Biochemist: The target is a glutaredoxin-like protein: MSNHVTLYTTTWCPFCQRLTKALDRTNTPYTNIDVEQDLDAAAWVESVNDGNRVVPTVKYSDGTHATNPPASEVRRKLEELSS

The starting minibinder is: GKSSARVVRITVDLSKLKVSKARRKALRNEIAKAFRKHGFRVAVGADDAQDELIFFVPARSFTQHPSDEEVKKLIADLIKAVVPKADVTIEVQQ

Modelled complex:
Amino acid sequence: MSNHVTLYTTTWCPFCQRLTKALDRTNTPYTNIDVEQDLDAAAWVESVNDGNRVVPTVKYSDGTHATNPPASEVRRKLEELSS
Amino acid sequence: GKSSARVVRITVDLSKLKVSKARRKALRNEIAKAFRKHGFRVAVGADDAQDELIFFVPARSFTQHPSDEEVKKLIADLIKAVVPKADVTIEVQQ
Repeated sequence: MSNHVTLYTTTWCPFCQRLTKALDRTNTPYTNIDVEQDLDAAAWVESVNDGNRVVPTVKYSDGTHATNPPASEVRRKLEELSS
Repeated sequence: GKSSARVVRITVDLSKLKVSKARRKALRNEIAKAFRKHGFRVAVGADDAQDELIFFVPARSFTQHPSDEEVKKLIADLIKAVVPKADVTIEVQQ
């Protein structure tokens, strides 16, 4: 669980699975929200992606977000937020 | 977990159509809406290669006896209604 990184995913999307696997491999902490189980999360994802439920979408503790970022970008952002 | 269920990957190749960035965004939205109108769960692949749109649909969105041919035809028909001239690749993945 991370105070800095929240992933908005589905359990079945290959892009989501690739991102979480890469972050898990480097022990990168994150909170995961399944957008099929959380209507408010789905609405937020749609609001930042032109009305589309695009996954994975990542929200950071500073209020910024990234749509389908590579794991290296997530790690770099986490380092910035942790310093 | 149960995240290993079959998934259909759909690639819509727009390279022959020379569409603007604004039109690509509109097409992505229209196709995703068409899937949802037909009861499909759809995930939009946000990393649009400059000339491709990517979608994923979990296989359990279909009836209890889906053939790969039925799935591919239904998906192709949905996309053809939005973008008749795009090349569509439909792959069933694990």

Structural biologist: Every structure and binding outcome here is predicted rather than measured.

Biochemist: The binder's helix residue K25 forms a salt bridge with target D50, and its strand residue V44 touches target N52 and V54. Do K25R and V44P make it weaker or stronger?

Structural biologist: Weaker, by prediction, with no reliable placement on the target. Proline may disrupt the strand, though neither swap is tested alone. The start remains our template, the best design so far.

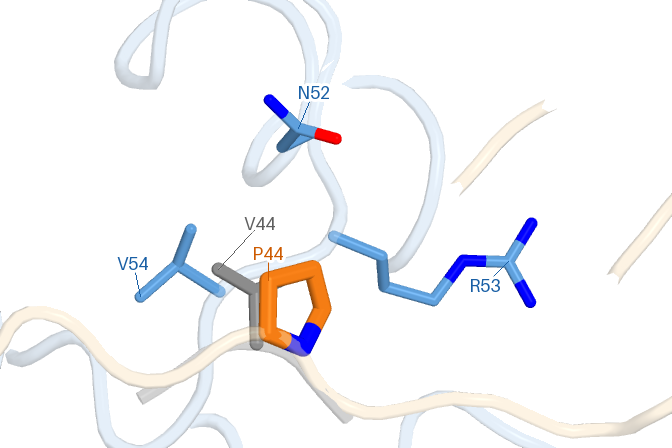
V44P near target N52, R53 and V54, with the old side chain gray, the new orange and target residues blue. Only one of the repeated predictions is pictured each time, with dashes for its possible hydrogen bonds; the discussion ignores those that don't recur across predictions.

Biochemist: Would V44I, at that same contact with target N52 and V54, change binding?

Structural biologist: Yes, it is predicted to bind more strongly and becomes the template. I44 adds contact with target R53 and a backbone hydrogen bond to V55. The larger, strand-friendly side chain probably improves the fit.

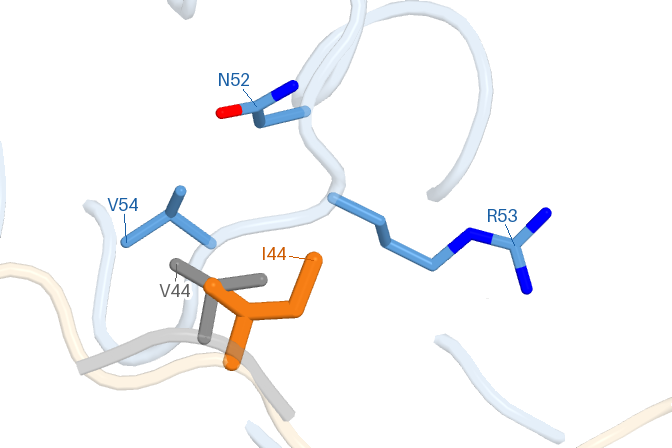
V44I beside target N52, R53 and V54.

Biochemist: F56, on the binder's third strand, rests against target C13, P14 and F15. If the template acquires F56L, which way does binding move?

Structural biologist: Sharply downward, the prediction says. No dependable complex emerges, so the ring may help seat this template.

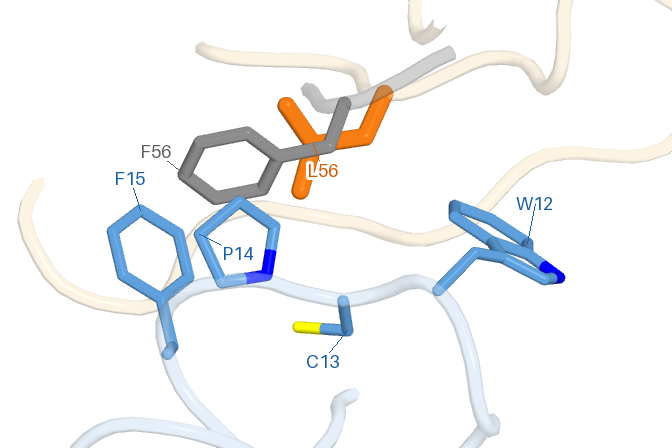
F56L near target W12, C13, P14 and F15.

Biochemist: I44V and F56T alter both those contact sites, while D47A changes a loop residue with no steady partner. How well does it bind afterward?

Structural biologist: Far less well, by prediction, again without a trustworthy placement. Undoing I44 and removing the ring could both contribute.

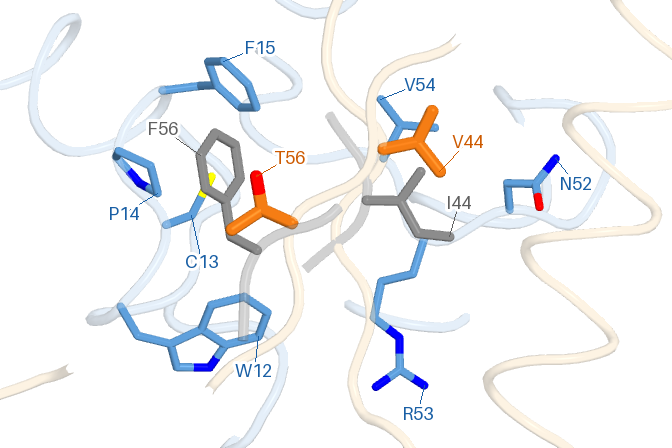
I44V and F56T near target W12 to F15 and N52 to V54.

Biochemist: Does F56A alone, removing the ring beside target C13, P14 and F15, strengthen or weaken binding?

Structural biologist: It weakens predicted binding. A56 keeps target P14 and F15 but loses C13. The contacts don't explain why alanine costs less than leucine.

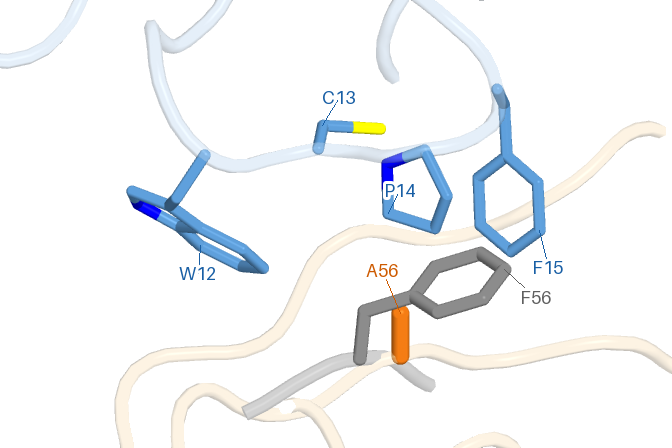
F56A near target W12, C13, P14 and F15.

Biochemist: Binder K21, in the helix, has no steady partner; A43, on the second strand, touches target W12 and C13. Would K21Y with A43I bind any differently?

Structural biologist: More strongly, as modelled, and both carry forward. I43 reaches target W12, E36, R53 and V55, while binder I44 gains a backbone hydrogen bond to target R53. Y21 makes no steady contact, so better filling by I43 is the likelier, unproven, explanation.

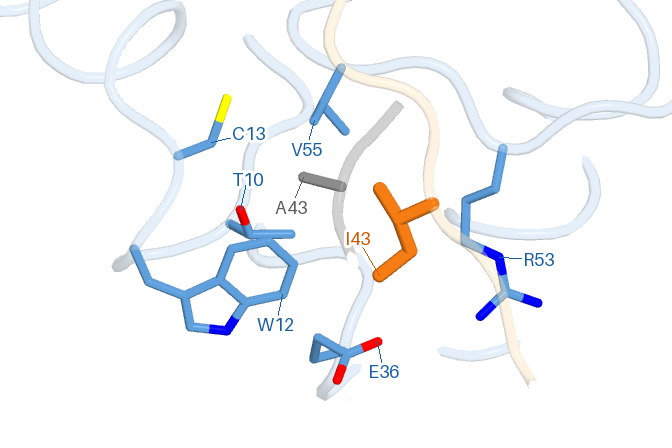
A43I among target T10, W12, C13, E36, R53 and V55.

Biochemist: Binder R41 lies near target R53, A46 hydrogen-bonds through its backbone to target V55 and N68, and D47 now touches target F15. Where do R41Q, A46T and D47N take binding?

Structural biologist: Upward, by prediction, making this the template. T46 and N47 keep those partners, Q41 has none, and binder R28 and N29 engage target D50. Removing repulsion between arginines, or a charge beside an aromatic ring, may help.

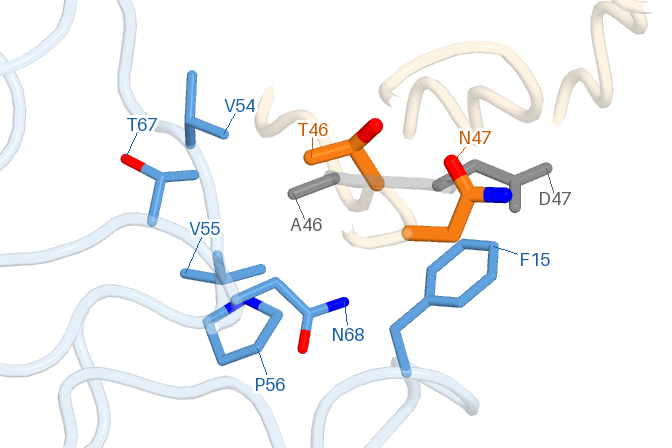
A46T and D47N near target F15, V55 and N68.

Biochemist: In the binder's loop, N47 touches target F15 and D48 grazes target N68. How is binding after N47S and D48G?

Structural biologist: Predicted to be far weaker. Both contacts persist, but binder E52 loses target F15, and binder R28 and N29 each lose a contact. A looser loop may shift the whole binder.

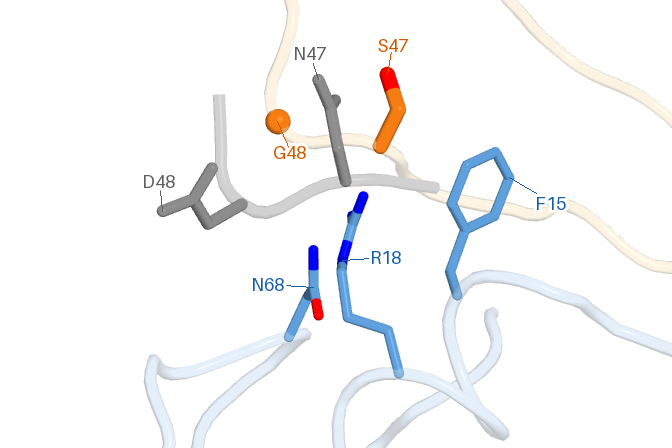
N47S and D48G near target F15, R18 and N68.

Biochemist: Binder I54, on the third strand, meets target W12, P14 and F15. Can you tell me whether I54V is stronger or weaker?

Structural biologist: Weaker, as computed. V54 retains only target F15, so valine seems too short to span the patch.

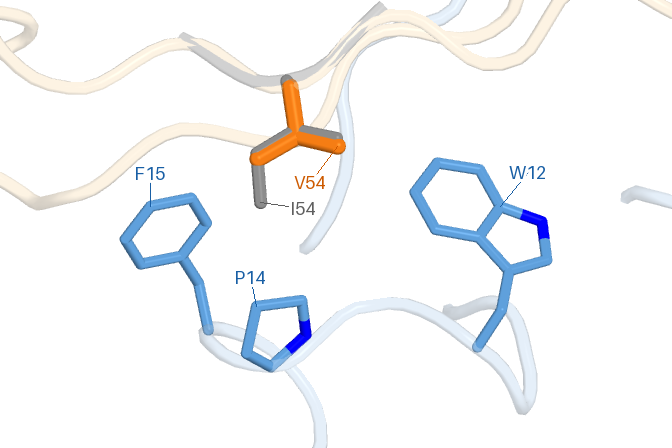
I54V beside target W12, P14 and F15.

Biochemist: Binder T46 makes backbone hydrogen bonds to target V55 and N68. Would reverting it, T46A, make a difference?

Structural biologist: Yes, predicted binding weakens. Both bonds survive, but binder I54 loses target W12. Threonine's preference for strands may steady the sheet.

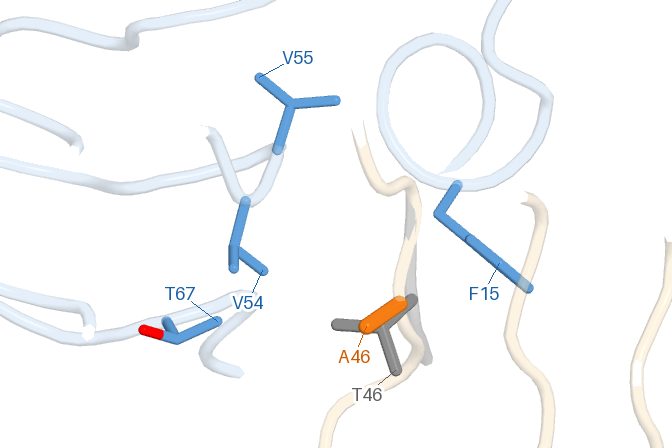
T46A near target F15, V54, V55 and T67.

Biochemist: Binder R9, on the first strand, skims target W12 and P14, N47 touches target F15, and loop residue P58 has no steady partner. Which way do R9M, N47S and P58L move binding?

Structural biologist: Steeply downward, by prediction. M9 meets target P14 and F15, S47 keeps F15, and L58 reaches W12, yet the binder's helix loses target D50 and V54. The added nonpolar contacts apparently cannot compensate.

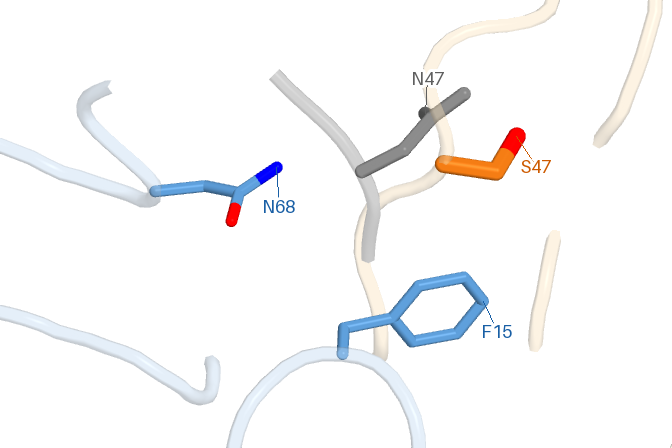
N47S near target F15 and N68.

Biochemist: How well does it bind after N47V alone, at that contact with target F15?

Structural biologist: Far less well, as modelled. V47 still touches target F15, but the binder's helix again loses target D50 and V54. Asparagine may support a loop shape that positions the binder.

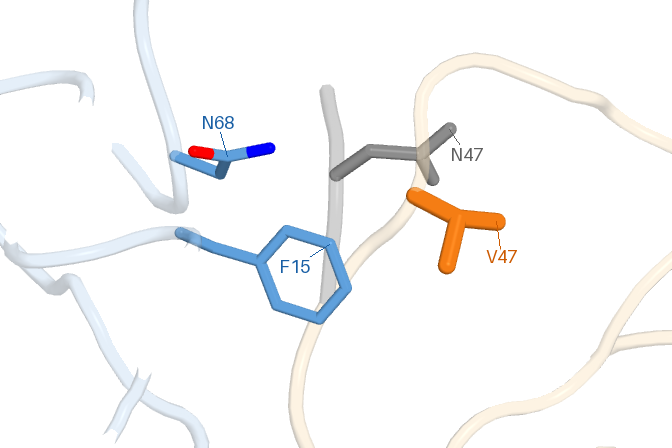
N47V near target F15 and N68.

Biochemist: R9M alters the light contact with target W12 and P14, T46A the residue bonded to target V55 and N68, and H65R a loop residue without steady contacts. Weaker or stronger?

Structural biologist: Weaker, the prediction says. M9 touches target W12, A46 loses the bond to N68, and R65 stays unengaged. T46A hurts alone and could account for this.

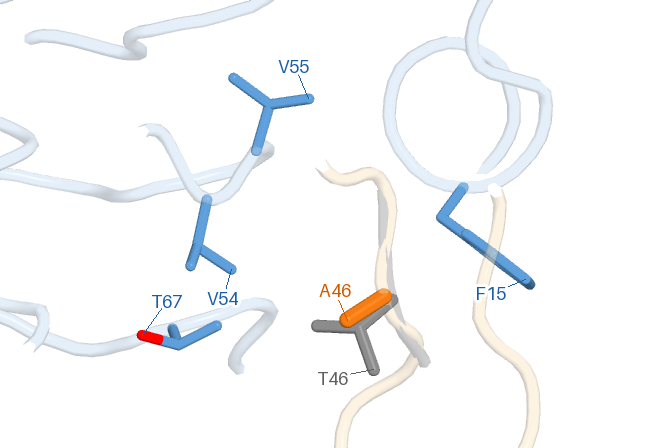
T46A beside target F15, V54, V55 and T67.

Biochemist: A32, in the binder's helix, brushes target N52. Would A32P bind differently?

Structural biologist: Yes, much more weakly, by prediction. P32 rests against target N52, but binder R28 and N29 release target D50. Proline probably distorts the helix carrying them.

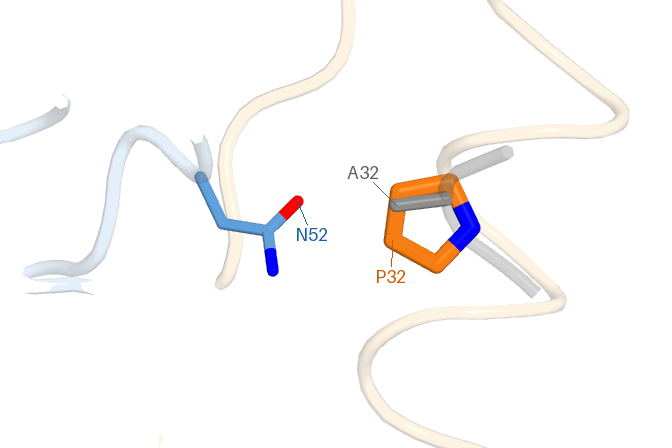
A32P beside target N52.

Biochemist: Binder F56 now touches only target W12. If the template acquires F56K, where does binding go?

Structural biologist: Probably nowhere; the prediction stays flat and the template stands. K56 keeps target W12 and adds a salt bridge to target E36. The ring seems dispensable in this template.

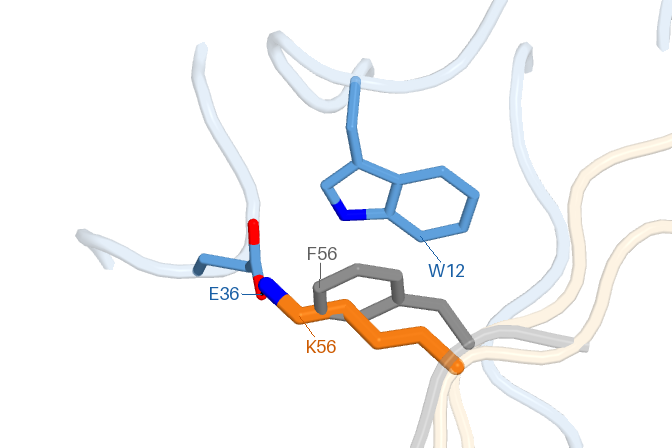
F56K near target W12 and E36.

Biochemist: Binder loop residue Q50 just reaches target T67. How is binding after Q50N?

Structural biologist: Expected to be weaker. N50 has no steady partner, and binder R28 and I54 each lose a contact. Glutamine's reach may matter, though so faint a touch explains little.

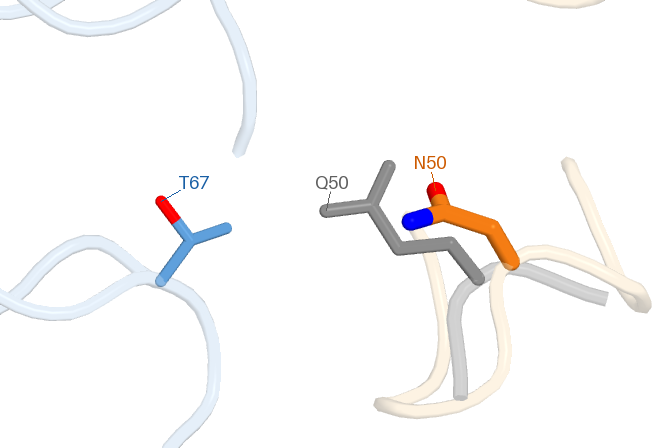
Q50N near target T67.

Biochemist: Binder N47 and third-strand E52 both lie against target F15. Do N47S and E52D strengthen or weaken binding?

Structural biologist: They greatly weaken predicted binding. Neither shorter residue holds a steady contact, suggesting that reach toward target F15 matters, though their shares are unclear.

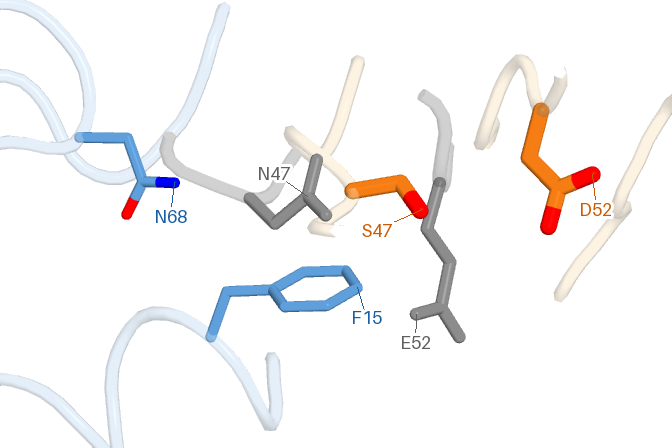
N47S and E52D near target F15 and N68.

Biochemist: Binder R9 grazes target W12 and P14, Q41 has no steady partner, and F56 touches target W12. Would R9M, Q41E and F56A change binding?

Structural biologist: Essentially no, by prediction, so the template stays. M9 and A56 both touch target W12, and E41 remains unengaged. This again suggests that binder position 56 has become tolerant.

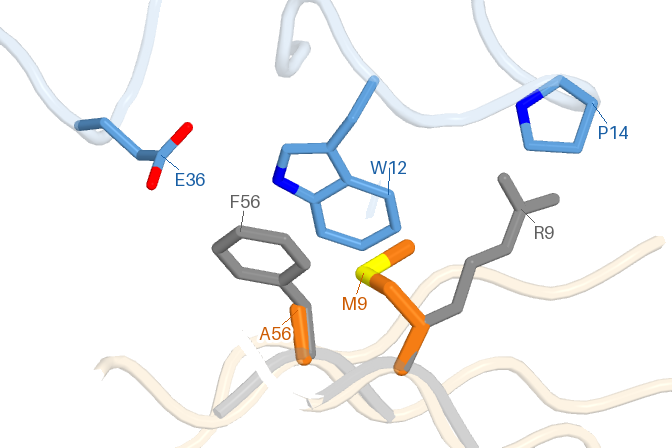
F56A and R9M near target W12, P14 and E36.

Biochemist: Which design comes out best overall?

Structural biologist: The one carrying K21Y, R41Q, A43I, V44I, A46T and D47N, predicted to bind far better than the start, with a confidently modelled interface: GKSSARVVRITVDLSKLKVSYARRKALRNEIAKAFRKHGFQVIIGTNDAQDELIFFVPARSFTQHPSDEEVKKLIADLIKAVVPKADVTIEVQQ

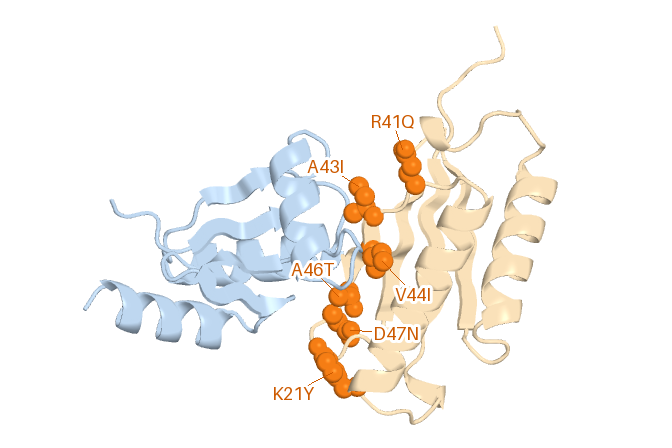
The final complex, with the target pale blue, the binder pale orange and side chains that differ from the start as orange spheres.

Biochemist: What does this target want from a binder?

Structural biologist: The predictions favor a strand of branched residues, I43, I44 and T46, with the latter two making backbone hydrogen bonds to target R53, V55 and N68. They favor isoleucine at binder position 54 across target W12, P14 and F15, with binder N47 and E52 also against F15. From the binder's helix, R28, N29 and R36 supply charged and polar partners for target D50 and N52.

They disfavor proline in the contacting helix and probably the strand, replacing binder N47, and shortening binder T46, Q50 or I54. Binder position 56 prefers phenylalanine early but tolerates change once the rest of the interface develops. Designs that gain nonpolar contacts while losing their hold on target D50 are predicted to fare much worse.